# Designing a minibinder for a DUF3597 protein

The surface this binder covers, on a DUF3597 domain-containing protein from Sphingomonadales, is mostly polar. Loops and helices present charged side chains and hydrogen-bonding groups, alongside a small patch of alanine, threonine and isoleucine. The binder is a 66-residue protein with two helices. All structures and binding effects described here are predicted by computation, not measured in a lab.

Target sequence: MSVFGAIKDAIFGKDETPAAPASPPPAAAPAAAAPPPPPPPAPAAKPAPTAEAIYAVLDDRAKARGEDLNYKTSIVDLMKALGQDSSLENRKKLAGELGYTGDTNDSATMNIWLHEKTMERLLR

Starting binder: QSEAEKEYIKLLKKYEKKFKKLEKELKKEGKKGKKSSKEKEKIEKKMDDVKDNYENTKLKLKRARQ

Predicted starting complex, target first:
Amino acid sequence: MSVFGAIKDAIFGKDETPAAPASPPPAAAPAAAAPPPPPPPAPAAKPAPTAEAIYAVLDDRAKARGEDLNYKTSIVDLMKALGQDSSLENRKKLAGELGYTGDTNDSATMNIWLHEKTMERLLR
Amino acid sequence: QSEAEKEYIKLLKKYEKKFKKLEKELKKEGKKGKKSSKEKEKIEKKMDDVKDNYENTKLKLKRARQ
Repeated sequence: MSVFGAIKDAIFGKDETPAAPASPPPAAAPAAAAPPPPPPPAPAAKPAPTAEAIYAVLDDRAKARGEDLNYKTSIVDLMKALGQDSSLENRKKLAGELGYTGDTNDSATMNIWLHEKTMERLLR
Repeated sequence: QSEAEKEYIKLLKKYEKKFKKLEKELKKEGKKGKKSSKEKEKIEKKMDDVKDNYENTKLKLKRARQ
């Protein structure tokens, strides 16, 4: 599982297209077996998501964790809101996945780029 | 533009306060001896996150002032 893929899944839920090729009968039922706290109230995703919709999910996740996270400006806080590993090593993996070509030792520059690029990719 | 600058200054103050609180927690855990090794590591990881957020915000502020 890619680091970006985990972020996207945490925001939008598992959008499992592979279950679609066959008509596996009750595949959806097991995912809802424990009427869990709902997967995020992601917007109906047919139109491209907006930043506000993504921020609403992140806000709900931050509230659920009881943390004051600045996910609008910080890749570290965005990952923490989603329960993802926010370590430098994991951020470097994300940087490689998204195509960062700068100096990973300049973590402040990298982190600002990561946040922008992650949001850009989520908004596709 | 000055709105973004005000926000970054506010964030820097917030991160400074968080870091000071975590320093105090770390000192308290250090007094508990070796049994608190996991708690110390947890606090230190939070301090690293706050430090990263502080440096990121500081760079954003520098860019906003240019």

At the start, the binder's first helix meets the target loop carrying Asp68 and Asn70. Its second helix runs past target Ser74, Val76, Asp77 and Lys80 to the patch of Ala108, Thr109 and Ile112. Each variant makes replacements in the working design, meaning the best binder so far, and is compared with it.

1. Asn56→Asp/Leu59→Arg/Arg63→Lys alters the second helix. Binder Asn56 hydrogen-bonds to target Asn111, binder Leu59 rests on target Ala108, Thr109 and Ile112, and binder Arg63 grazes the last two. With these replacements in place, the binder is predicted to fall far short of the working design. No reliable bound arrangement emerges. A charged arginine may suit the largely nonpolar patch poorly, but any of the three changes could contribute.

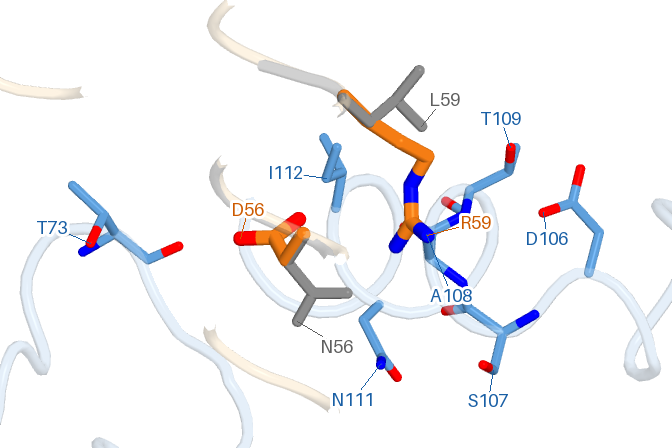
Asn56→Asp/Leu59→Arg laid onto the earlier design's pose near target Ala108, Thr109, Asn111 and Ile112, with old side chains gray, new ones orange and target residues blue. The close-ups each come from a single predicted structure, whose polar contacts are dashed; the discussion ignores those that don't recur across predictions.

2. Glu7→Ser/Leu11→Arg changes the first helix, where Glu7 brushes target Thr73 and the binder's Leu11 lies against target Asn70. In the prediction, the pair seems to hurt binding badly. The binder cannot be placed with confidence, so no new contacts explain the loss. Possibly the target loop accommodates a compact nonpolar side chain better than a long, charged one.

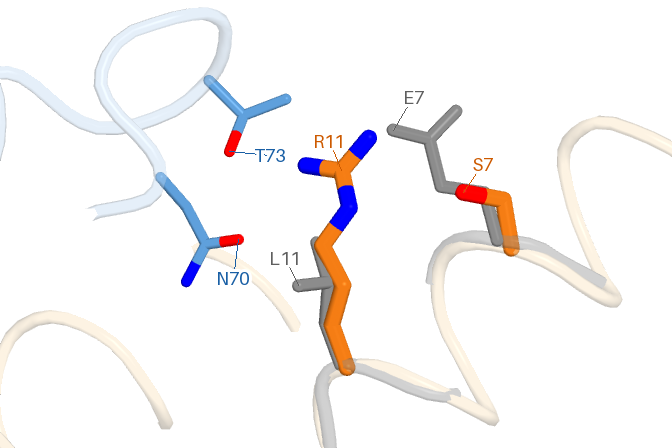
Glu7→Ser/Leu11→Arg laid onto the earlier design's pose, beside target Asn70 and Thr73.

3. Asn56→Asp/Lys60→Leu replaces the asparagine bonded to target Asn111 and the lysine lying on target Ile112. The computed call is better, and this becomes the working design. Both new residues keep those partners, although binder Lys14 and Tyr15 lose their hydrogen bonds to target Asn70. Leucine is plausibly a better neighbor for isoleucine than lysine is, and aspartate is a good hydrogen-bond acceptor, so either could supply the gain. Asp56 alone evidently does not doom a design, which shifts suspicion in variant 1 toward the other replacements.

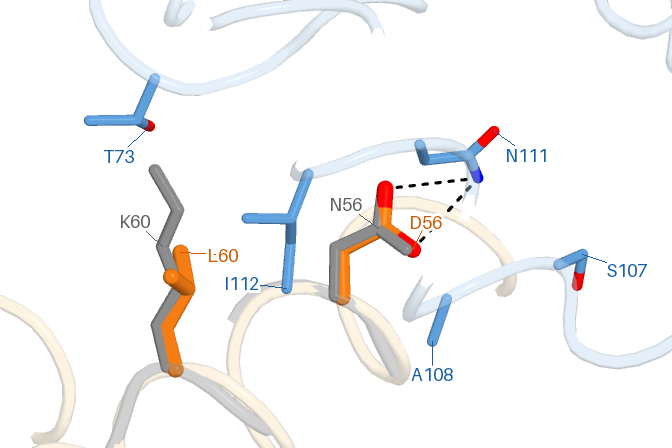
Asn56→Asp/Lys60→Leu with target Ala108, Asn111 and Ile112.

4. Leu11→Phe/Arg63→Gln swaps the leucine against target Asn70 and the arginine skimming target Thr109 and Ile112. Introduced into the working design, the pair produces a predicted loss in binding. The phenylalanine still leans on target Asn70, while the glutamine makes no lasting contact. The ring may fit less well, or the arginine's light touch may matter.

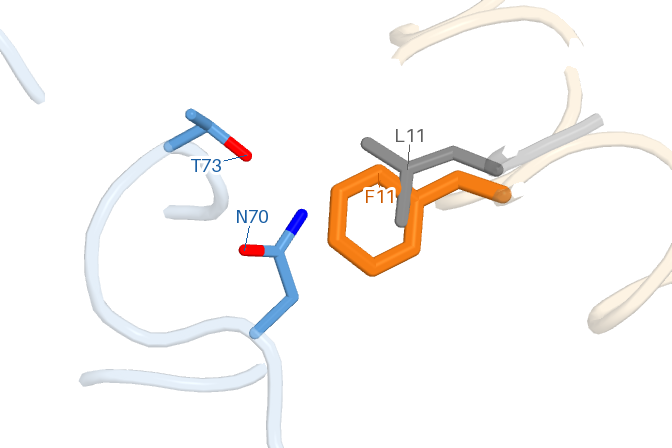
Leu11→Phe beside target Asn70 and Thr73.

5. Lys18→Arg/Asp49→Glu/Asp56→Asn makes three conservative changes. Binder Lys18 just reaches target Asp68, binder Asp49 sits against target Val76 and forms a salt bridge with target Lys80, and binder Asp56 bonds to target Asn111. In sum, the modelled result is a setback. The glutamate keeps the salt bridge but leaves target Val76, and the asparagine trades target Asn111 for the target's Thr73 backbone and Ile112. These losses may outweigh the gains, which include salt bridges from binder Arg18 and Arg63 to target Asp68 and Glu116, respectively.

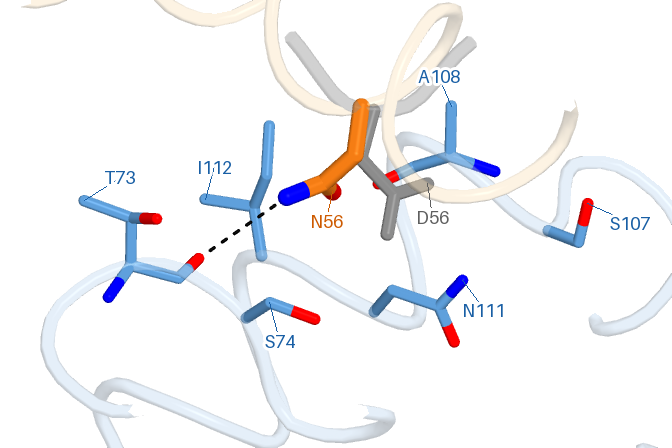
Asp56→Asn among target Thr73, Asn111 and Ile112.

6. Leu11→His/Leu60→Tyr/Arg63→Val replaces the leucines on target Asn70 and Ile112, plus the arginine at the edge of the patch. With this set in place, the binder is expected to underperform the working design by a wide margin. Its position on the target is uncertain. Putting rings with polar groups where both leucines sat may disrupt packing, but there are no dependable contacts to confirm it.

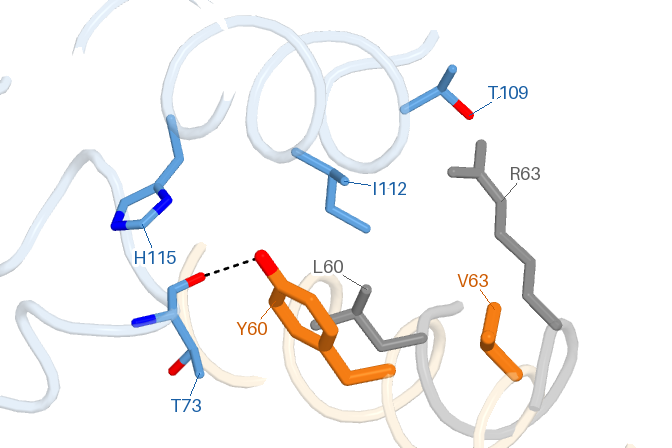
Leu60→Tyr/Arg63→Val near target Thr109, Ile112 and His115.

7. Asn53→Tyr/Leu59→Ile changes the asparagine that hydrogen-bonds to target Ser74 and Asp77, and the leucine covering the patch. The computation suggests that this severely hurts binding, and it yields no trustworthy complex. Tyrosine is probably too large to reproduce the asparagine's bonds. Isoleucine branches closer to the backbone than leucine does, so it may also pack differently.

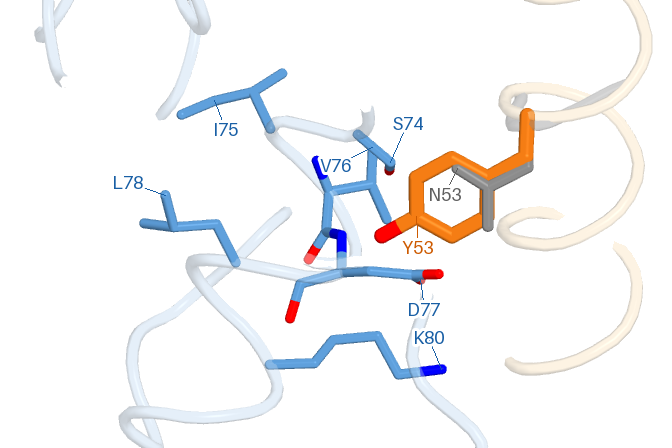
Asn53→Tyr laid onto the earlier design's pose, near target Ser74, Val76 and Asp77.

8. Gly30→Arg/Glu39→Arg/Lys46→Asp alters three binder residues that have no persistent contact with the target. The predicted verdict is better, and all three are carried forward. Binder Asp46 now forms a salt bridge with target Lys80, while neither arginine engages the target. Turning a positive charge negative near that lysine is the likeliest explanation, though the arginines could help indirectly, for example by stabilizing the helices.

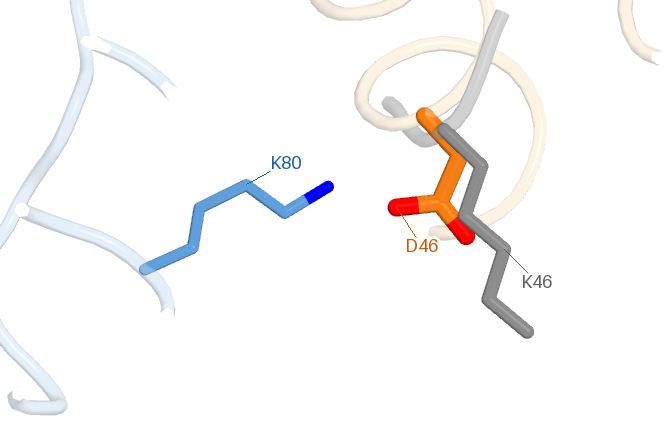
Lys46→Asp with target Lys80.

9. Tyr8→Ala/Leu60→Phe replaces a tyrosine with no regular target partner and the leucine on target Ile112. Added to the working design, these changes weaken predicted binding. The phenylalanine still meets target Ile112, but binder Leu11 no longer rests on target Asn70. The tyrosine may have helped position the first helix, or the phenylalanine may be too bulky for its site.

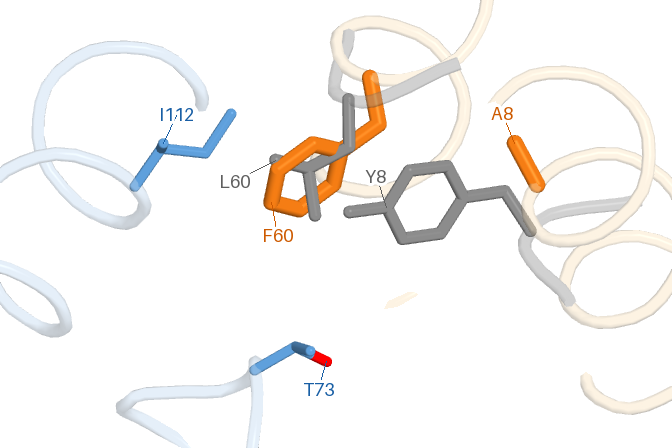
Tyr8→Ala/Leu60→Phe with target Thr73 and Ile112.

10. Lys14→Arg/Leu59→Asn changes the lysine paired with target Asp68 and the leucine on target Ala108, Thr109 and Ile112. The prediction amounts to a large setback. The arginine preserves the salt bridge, and binder Tyr15 regains its hydrogen bond to target Asn70, but the new asparagine only grazes target Ala108 and Ile112. Lost nonpolar packing at binder position 59 is the probable cause.

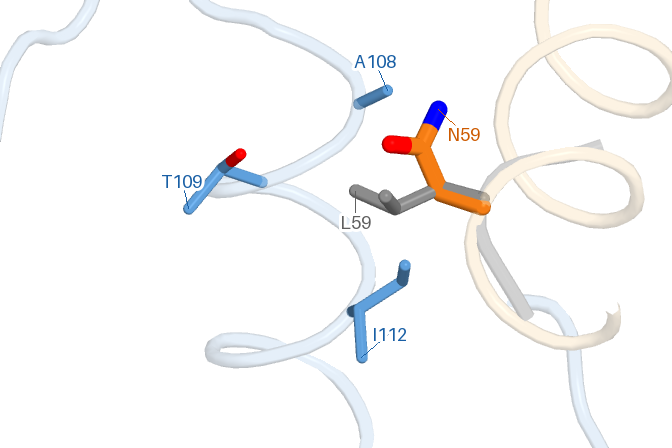
Leu59→Asn with target Ala108, Thr109 and Ile112.

11. Glu7→Met/Asp52→Gly removes a glutamate that currently has no stable target contact and an aspartate that forms a salt bridge with target Arg91. With both in place, the binder is predicted to outperform the working design, and it takes over that role. The glycine gives up the bridge, and the methionine lightly touches target Thr73. Meanwhile, binder Leu11 settles against that threonine, and binder Lys14 and Tyr15 recover their hydrogen bonds to target Asn70. A better-seated first helix may more than repay the lost bridge, though which replacement brings this about is unclear.

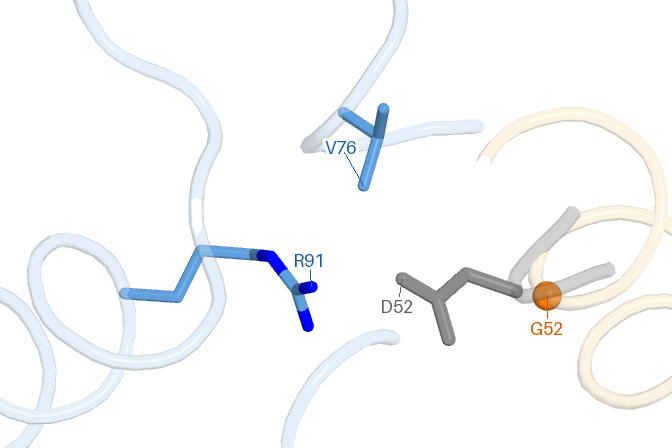
Asp52→Gly near target Val76 and Arg91.

12. Lys18→Asn/Asp49→Phe/Leu59→Val replaces the lysine bonded to the backbone of target Asp68, the aspartate on target Val76 and Lys80, and the leucine on the patch. As modelled, the combination seems to hurt binding greatly. The binder shifts, the asparagine loses touch with the target, and the phenylalanine makes only glancing contacts. Target Lys80 loses its salt bridges to binder positions 46 and 49, and the valine reaches only target Ile112. Both the lost charge pairing and the thinner packing probably contribute.

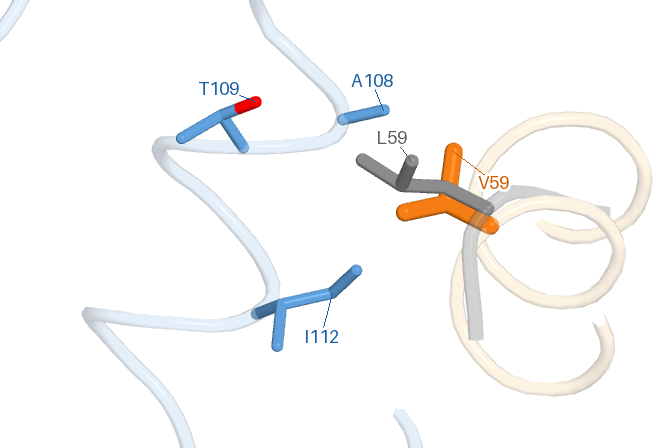
Leu59→Val with target Ala108, Thr109 and Ile112.

13. Glu3→Ala/Lys40→Glu changes one residue in each binder helix, neither in sustained contact with the target. The computed call is no real difference, so the working design stays. The new side chains also remain off the interface, which likely explains the result.

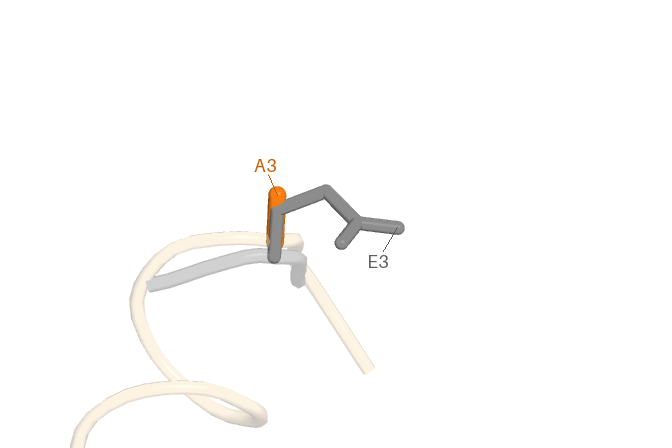
Glu3→Ala, with no target residue close enough to draw.

14. Asn53→Asp/Asp56→Glu alters the asparagine bonded to target Ser74 and Asp77 and the aspartate against target Ala108 and Asn111. Brought into the working design, the pair produces a large loss in predicted binding. Binder Asp53 keeps the bond to target Ser74 but puts a negative charge beside target Asp77. The glutamate retains its predecessor's partners and adds target Ile112, while binder Arg63 pairs with target Glu116. Repulsion between the aspartates is the clearest suspect, although extra length at binder position 56 may also carry a cost.

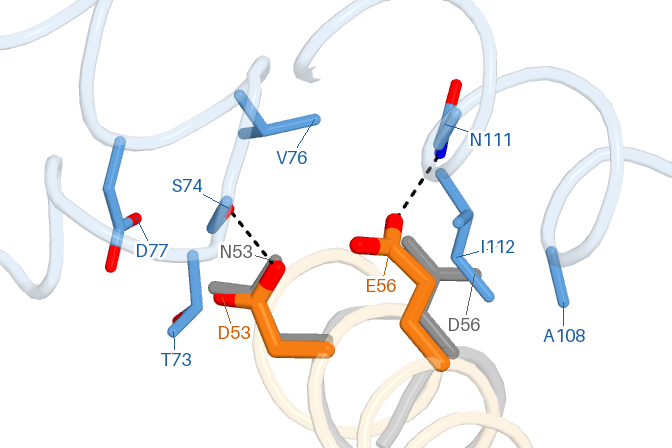
Asn53→Asp/Asp56→Glu with target Ser74, Asp77, Ala108 and Asn111.

15. Arg30→Lys/Asp56→Thr replaces an arginine off the interface and, again, the aspartate on target Ala108 and Asn111. Overall, it is a major predicted setback. The threonine still bonds to target Asn111 but exchanges target Ala108 for Ile112. The second helix picks up contacts with target Val76 and Ser86, while the first loses packing on target Asn70 and Thr73. Binder Lys18 also gives up target Asp68 and comes near the like charge of target Lys80. Since binder position 30 touches no target residue, the branched, uncharged threonine is the likelier source of this rearrangement.

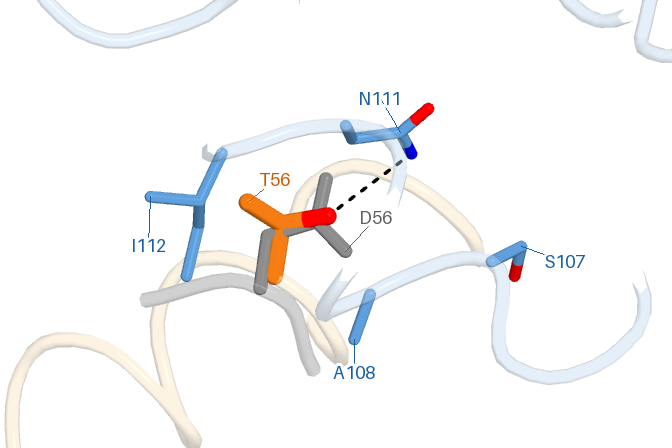
Asp56→Thr with target Ser107, Ala108, Asn111 and Ile112.

16. Lys17→Arg/Lys32→Val/Ser36→Gly changes two lysines in the binder's first helix and a serine in its loop, none with a lasting target contact. With these in place, the binder is expected to roughly match the working design, which is kept. The new residues do not engage the target either, consistent with the neutral result.

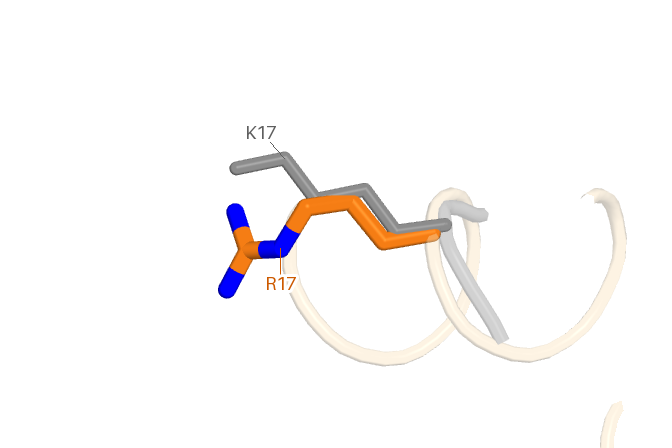
Lys17→Arg, with no target residue near enough to show.

The best design overall is variant 11, which is predicted to bind far better than the starting binder. It carries Glu7→Met/Gly30→Arg/Glu39→Arg/Lys46→Asp/Asp52→Gly/Asn56→Asp/Lys60→Leu, accumulated from variants 3, 8 and 11, and its interface is modelled with confidence.

Final binder: QSEAEKMYIKLLKKYEKKFKKLEKELKKERKKGKKSSKRKEKIEKDMDDVKGNYEDTKLLLKRARQ

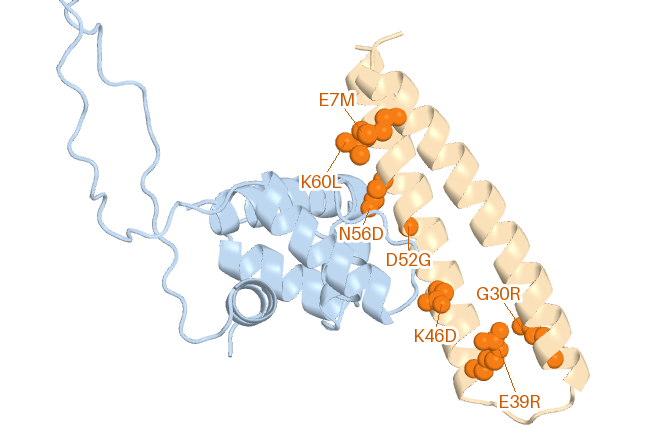
The whole final complex, with the target pale blue, the binder pale orange and side chains that differ from the start as orange spheres.

What does this target want from a binder? Every variant combines replacements, so the preferences at single positions are inferences. On the target's Ala108, Thr109 and Ile112 patch, the predictions favor leucine at binder positions 59 and 60. Every variant that replaces Leu59 fares far worse, even with isoleucine or valine, and both with an aromatic ring at 60 lose ground.

Along the polar stretch, they favor short side chains matched to their partners: a neutral Asn53 for target Ser74 and Asp77, an aspartate at binder position 56 for target Asn111, and aspartates at binder positions 46 and 49 for target Lys80. Binder Lys45 adds a hydrogen bond to target Ser86. On the first helix, they favor keeping binder Leu11, Lys14, Tyr15 and Lys18 against the target loop that holds Asp68, Asn70 and Thr73.

The predictions argue against bulk or negative charge at binder position 53, against swapping out Asp56 even for a close relative, and against rings or positive charge at position 11. Several positions away from the interface appear tolerant. Salt bridges alone are a poor guide: the one to target Arg91 appears dispensable, and those to target Glu116 arise only in variants predicted to bind worse.